# Side-chain chemistry at a nanobody interface with a bacterial orphan protein

This site on a bacterial orphan protein poses a mixed chemical problem. Its strands expose valine and isoleucine side chains that invite burial, but beside them lie a charged lysine, a helix and loops with polar backbone groups. A binder must cover the greasy surface while offering new partners to the polar groups it takes away from water.

Target sequence: MKLLHLQLFWYEKHHTLLEMEDLPVLTPTQEQELKEWVKCRRKILSYEAHQQPWVKVNVDGFSSTLHLKPNGTLVEQDLFSEKKLQGLWKVNDGFLFIKVISGEFIVEYQIVGNTQQNIHCGIEYINGRLSTYSKFIQTK

Starting nanobody (VHH) sequence: QLQLVESGGGLVQAGGSLRLSCTASGSTEEMGWFRQGPGKEREFVAVISRSSGSTVYVDSVKGRFTISRDNAKNTLYLQMNSLKSEDTAVYYCAAFDIPSPGDDYWGKGTRVTVSS

Computed backbone of the complex, before any changes:
């Protein structure tokens, strides 16, 4: 079991973001539900990640675009303020990791792929602290 | 459960125009258009922010397509101008439900065929 999967599944079921250390021991019924949820996940591959821009969507709506480059850099453009943020991305174990600098803050996205749609889900962290759930539209 | 109904598809010659509509059965926060061409995976076309009105388009439609919405009518529009044969696809309306669990909402689609 991967903790990022459990964290996202728990949010989708209970609307509560938990730190990985606070994730509960699942009941047998919840474990079966998690297994079905995981079947709808897929690995994100490095070569696909930079082929198109991404749109980030959170509780505030369509919040930004992400422009990933083949060299592992990116630009995030905020749709509310039109600010541009610089960052880095990588794929590890099929998860897409993004870090951007926003003034004094480091913002991180941890993204899990969707087998059926190019609308993926992820967790946002600010300076290592859990912030929010987001969807990430792969605009291909 | 939220229902999305697309309309306005049809057969059009290259260079022509069509206007697609999508009516939602209830209030929605964020909506967008996707399409699936023959033998292709479903691809992104455009989104519009409900609050800011900001738009994002796939590069291949920039300058030709315009997304808009009428929040009072829960209706999303896609004005498609200067149509090309590669725009031939089933066009799907999507609504994104971030606060609630589960998958996003999709319409059944409306078919657009661009003849050369």
């Amino acid at each position: 079991m991967k903790l990022l999967h459990l964290q996202l599944f728990w949010y989708e079921k209970h609307h509560t973001l938990l730190e990985m250390e606070d994730l509960p021991v699942l009941t047998p019924t919840q474990e079966q539900e998690l297994k079905e949820w995981v079947k709808c996940r897929r690995k994100i591959l490095s070569y696909e990640a930079h082929q198109q821009p991404w749109v980030k969507v959170n509780v505030d709506g369509f919040s930004s675009t992400l422009h990933l480059k083949p060299n592992g850099t990116l630009v995030e453009q905020d749709l509310f303020s039109e600010k541009k943020l610089q960052g880095l991305w990588k794929v590890n174990d099929g998860f897409l990791f993004i870090k951007v600098i926003s003034g004094e803050f480091i913002v991180e996205y941890q993204i899990v792929g969707n087998t059926q749609q190019n609308i993926h889900c992820g967790i946002e962290y600010i300076n290592g602290r859990l912030s929010t759930y987001s969807k990430f539209i792969q605009t291909k | 459960q939220l229902q999305l109904v697309e309309s306005g598809g049809g057969l059009v010659q290259a260079g022509g125009s069509l206007r697609l509509s999508c009516t939602a059965s209830g209030s929605t926060e964020e909506m967008g258009w996707f399409r699936q061409g023959p033998g292709k995976e479903r691809e992104f076309v455009a989104v519009i922010s409900r609050s800011s009105g900001s738009t994002v388009y796939v590069d291949s439609v920039k300058g030709r397509f315009t997304i808009s919405r009428d929040n009072a009518k829960n209706t999303l529009y896609l004005q498609m101008n200067s149509l090309k044969s590669e725009d031939t696809a089933v066009y799907y309306c999507a609504a994104f439900d971030i606060p609630s669990p589960g998958d996003d909402y999709w319409g059944k689609g409306t078919r657009v065929t661009v003849s050369s």

Every structure and every effect on binding described here comes from computation, not experiment. Residues are numbered sequentially along each chain, not by an antibody scheme, and CDR1 to CDR3 are the nanobody's variable loops. Each variant is built on and compared with the baseline, the best design so far.

Variant 1. E30Y in CDR1, S51A in CDR2 and I98V in CDR3 are together predicted to strengthen binding. Binder E30 rests against target G61 and F62, whereas Y30 lies on V57 and G61 and hydrogen-bonds to the backbone of N58 and G61. Binder V98 keeps the isoleucine's contacts with target V57, N58 and V59 but trades K135 for Y133 and S134. Position 51 stays peripheral. Elsewhere, the framework gains contacts with target N118 and T139, while packing on F62 recedes. Tyrosine's combination of ring and hydroxyl plausibly helps, but no single change can take the credit. All three enter the baseline.

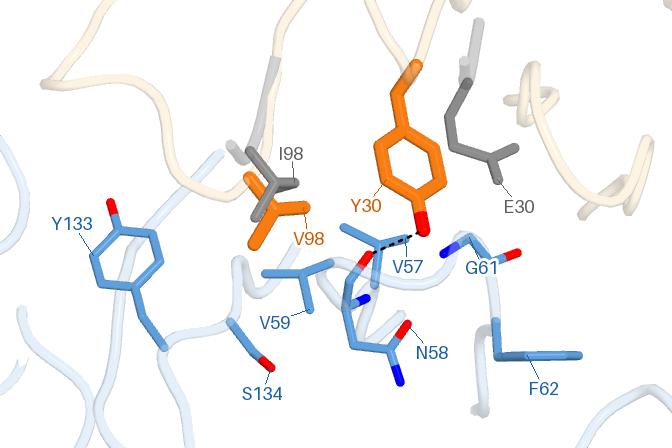
I98V and E30Y, with old side chains in gray, new ones in orange, and target residues including V57, N58, G61 and Y133 in blue. In every panel, a dashed line is a polar contact in that particular model; the text goes by what most predictions agree on, which may be fewer bonds.

Variant 2. With F96W in CDR3, predicted binding is weaker. The baseline phenylalanine sits against target I119 and K135, and the tryptophan variant cannot be placed reliably on the target. The larger ring may not fit against these strands, though there are no new contacts to confirm this. F96 stays.

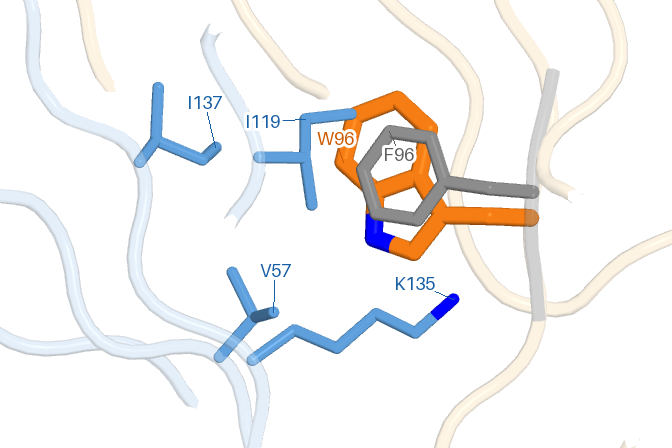
F96W beside target V57, I119, K135 and I137.

Variant 3. S52L in CDR2 is predicted to be very damaging. Binder S52 hydrogen-bonds to the backbone of target G61, and with leucine no trustworthy complex emerges. Leucine removes the hydroxyl and adds bulk, either of which could spoil a close approach to the target's main chain. The baseline keeps its serine.

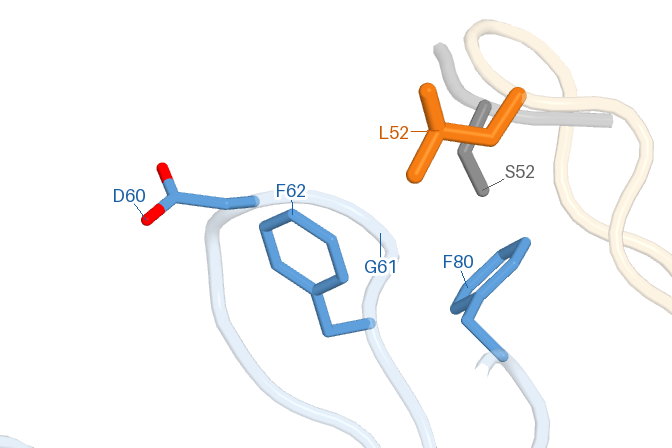
S52L with target D60, G61, F62 and F80.

Variant 4. Changing two CDR3 residues, P99A and P101I, is predicted to weaken binding. Binder P99 touches target Y11 and V59; alanine keeps Y11 and adds a backbone hydrogen bond to H15, but loses V59. At binder position 101, isoleucine retains target E12 and exchanges H15 for K13. Binder F34 and F96 also lose their contacts with target N118 and K135, respectively. Lost packing or a looser loop could be responsible, and neither change is kept.

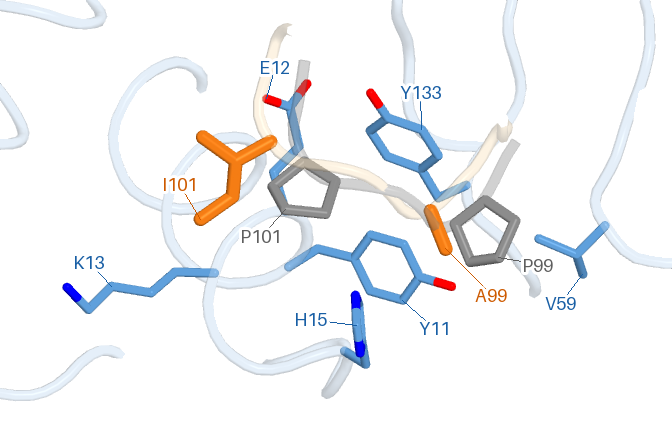
P99A and P101I near target Y11, E12, K13, H15 and V59.

Variant 5. Predicted binding is much weaker with F96L and G102D, both in CDR3. In the baseline, F96 covers target I119 and K135, while G102 only grazes target E12. The variant has no dependable bound arrangement. Leucine gives up a flat aromatic face, and aspartate may be repelled by E12 or restrict the loop, but these effects cannot be separated. Both changes are dropped.

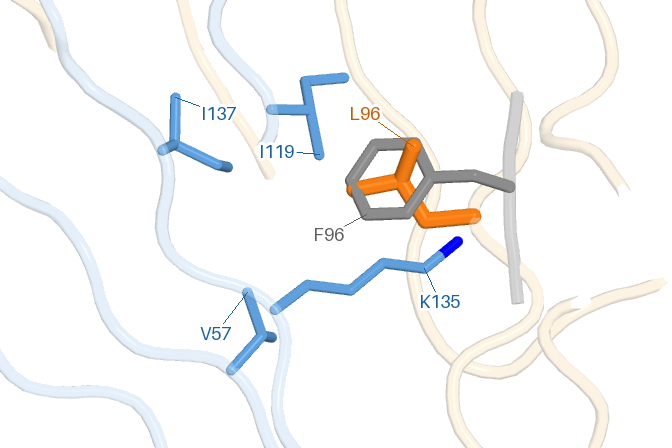
F96L among target V57, I119, K135 and I137.

Variant 6. D104T, near the end of CDR3, is predicted to be damaging. Binder D104 forms a salt bridge with target K135 and lies against Q117 and I119. Threonine still touches I119 and hydrogen-bonds to Q117, but the salt bridge disappears, as does the bond from binder Y30 to target G61. A neutral hydrogen bond seems a poor substitute for the charge pair, and D104 remains.

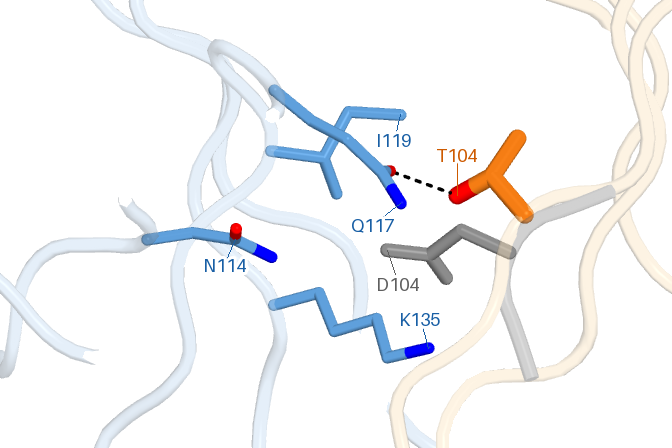
D104T with target N114, Q117, I119 and K135.

Variant 7. Y30E in CDR1, combined with S49T and V56Y in the CDR2 region, is predicted to weaken binding greatly. In the baseline, Y30 and S49 both hydrogen-bond to the backbone of target G61, and V56 nestles against target V55 and L79. The variant's placement is too uncertain to read contacts from. Losing the ring at 30 and crowding at 49 or 56 are all possible causes. The baseline stands.

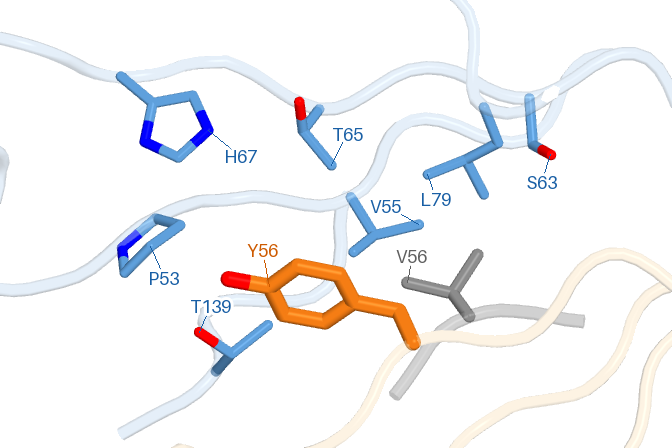
V56Y and its target neighbours, including V55, T65, L79 and T139.

Variant 8. E29Y in CDR1 and D104L in CDR3 make predicted binding far weaker. Binder E29 hardly reaches target G61, whereas D104 pairs with target K135, something leucine cannot do. No reliable complex is obtained. The lost charge pair would agree with variant 6, although E29Y may add to the harm. Neither is carried forward.

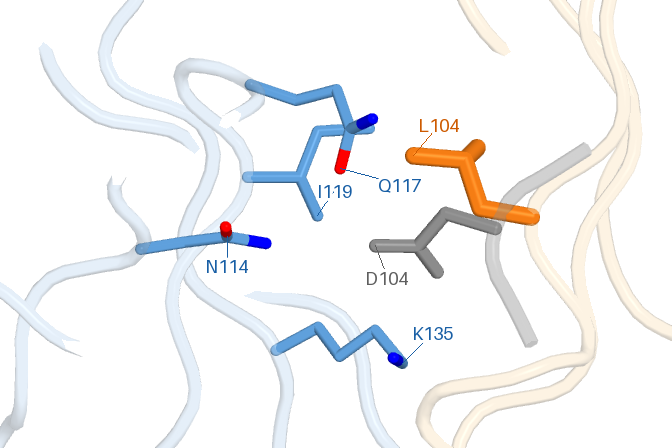
D104L beside target N114, Q117, I119 and K135.

Variant 9. The CDR3 changes P99V, G102S and D104V are jointly predicted to be highly damaging. They alter the binder's contact with target Y11 and V59, its glancing approach to E12 and its salt bridge with K135, respectively. The variant finds no convincing position on the target. Removal of the aspartate is again a suspect, but it is not isolated here, and the baseline is unchanged.

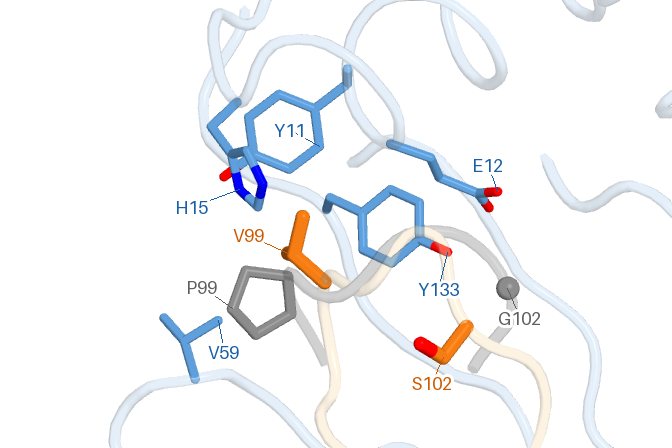
P99V and G102S near target Y11, E12, H15, V59 and Y133.

Variant 10. With P99V alone, predicted binding is much stronger. Valine preserves the proline's contact with target V59 and makes a backbone hydrogen bond to target Y11. Its neighbours adjust too: binder V98 and P101 gain backbone hydrogen bonds to target Y11 and H15, respectively, and binder S100 settles against H15, although V98 leaves target V57 and S134. Replacing proline frees a backbone NH and relaxes the chain's geometry, which may let CDR3 seat better. P99V joins the baseline, and its effect suggests that the harm in variant 9 involves G102S, D104V or both.

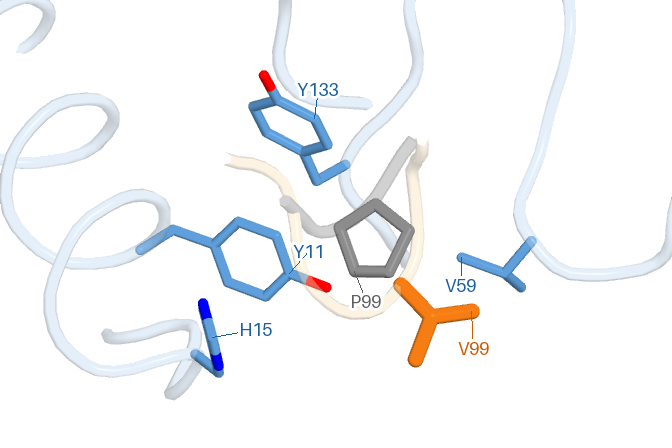
P99V with target Y11, H15, V59 and Y133.

Variant 11. T55E in CDR2 and V98T in CDR3 are predicted to be advantageous. Binder position 55 only brushes target L79, before and after. Threonine at 98 resembles valine in shape and keeps its contacts with target Y11, N58, Y133 and K135, while packing on V59 gives way to a hydrogen bond to that residue's backbone. Binder Y30 gains packing on target N58, though hydrogen bonds from binder R42 to target N118 and binder D97 to target K135 are lost. The new hydroxyl at 98 is the likelier source of the gain, but it is not tested alone. Both changes are kept.

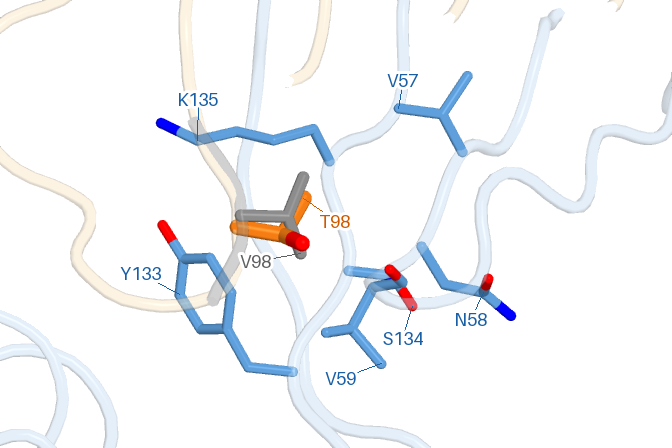
V98T among target V57, N58, V59, Y133, S134 and K135.

Variant 12. Y30L in CDR1 is predicted to weaken binding sharply. The tyrosine lies across target V57 and N58 and hydrogen-bonds to the backbone of N58 and G61. With leucine, the binder cannot be confidently positioned, which suggests that hydrophobic bulk alone is insufficient here. Y30 is retained.

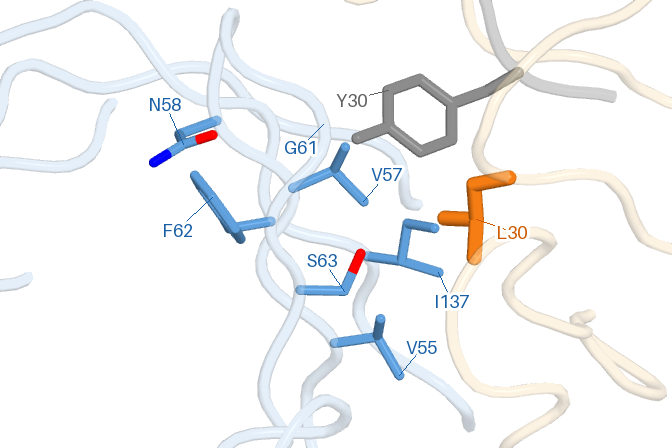
Y30L near target residues including V57, N58, G61 and F62.

Variant 13. Predicted binding is far weaker with S52D in CDR2 plus T98I and D104V in CDR3. The baseline residues bond to the backbone of target G61, the backbone of V59 and the charged end of K135, respectively. The variant docks differently: D52 has no consistent partner, I98 meets target K90 and F97, and V104 meets target I106. Losing several polar anchors at once may leave too little to specify the original orientation. None of the changes is adopted.

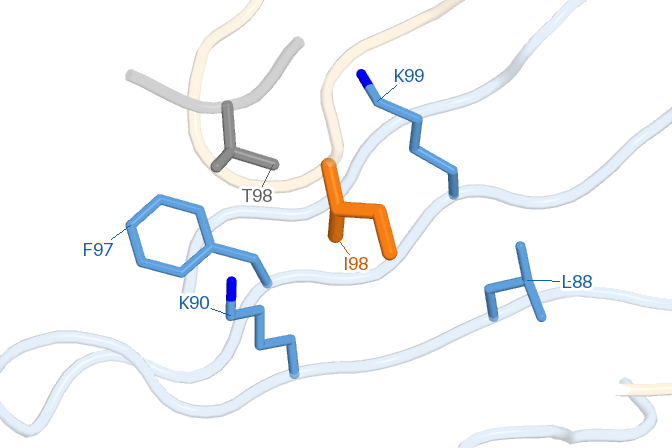
T98I with target L88, K90, F97 and K99, the old binder superimposed on the new pose.

Variant 14. Pairing S52K in CDR2 with F96Y in CDR3 is predicted to be severely damaging. Binder K52 touches target G61 and F80 but lacks serine's hydrogen bond to the G61 backbone. Binder Y96 keeps target I119 and shifts from K135 to I137. Binder F34 loses target N118, while binder Y30 and T98 gain bonds to the target backbone, so the contacts do not fully explain so large a drop. The result does echo variants 2 and 3, where enlarging either residue is unfavorable. The baseline holds.

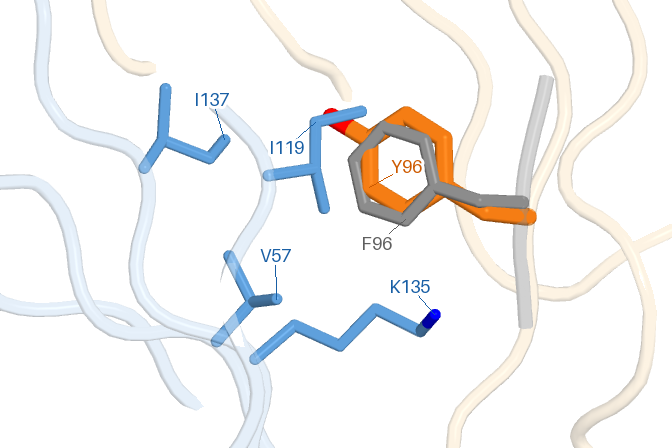
F96Y beside target V57, I119, K135 and I137.

Variant 15. Y30K in CDR1 leaves predicted binding much weaker. Tyrosine's packing on target V57 and N58 and its bonds to the N58 and G61 backbone have no clear replacement, since the modelled complex is unreliable. Lysine can donate hydrogen bonds, but its flexible, charged chain probably cannot stand in for a rigid ring. The change is discarded.

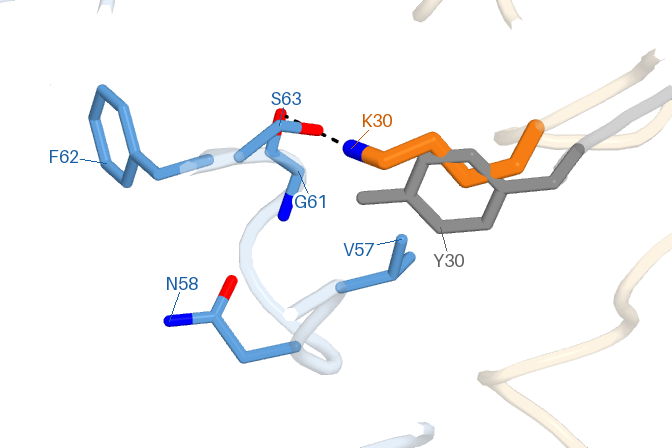
Y30K with target V57, N58, G61, F62 and S63.

The best design overall is variant 11. It carries E30Y, S51A, T55E, I98T and P99V relative to the start, and its predicted binding is much stronger, with a confidently modelled interface.

Final nanobody sequence: QLQLVESGGGLVQAGGSLRLSCTASGSTEYMGWFRQGPGKEREFVAVISRASGSEVYVDSVKGRFTISRDNAKNTLYLQMNSLKSEDTAVYYCAAFDTVSPGDDYWGKGTRVTVSS

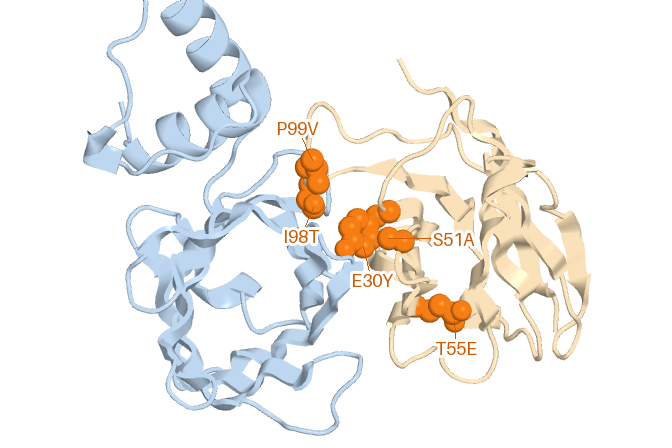
The whole final complex, with the target in pale blue, the binder in pale orange and side chains that differ from the start as orange spheres.

The predictions favor a binder that combines close packing with hydrogen bonds to the target backbone from N58 to G61. That means tyrosine at binder position 30, a small serine at 52 and, with less certainty, threonine at 98. Valine is preferred to proline at binder position 99, where CDR3 meets target Y11, H15 and V59. Around target K135 and I119, the favored pair is phenylalanine at 96 for packing and aspartate at 104 for the salt bridge. Binder F34, F44 and W106, which are never varied, join V56 in covering the hydrophobic surface of target V55, L79, I119 and I137, while binder positions 51 and 55 make little direct contact.

The same predictions argue against leucine or lysine at 30, bulkier residues at 52, a larger ring at 96 and loss of the negative charge at 104. On this target, trading a well-placed hydroxyl or carboxylate for extra hydrophobic surface is expected to cost binding strength.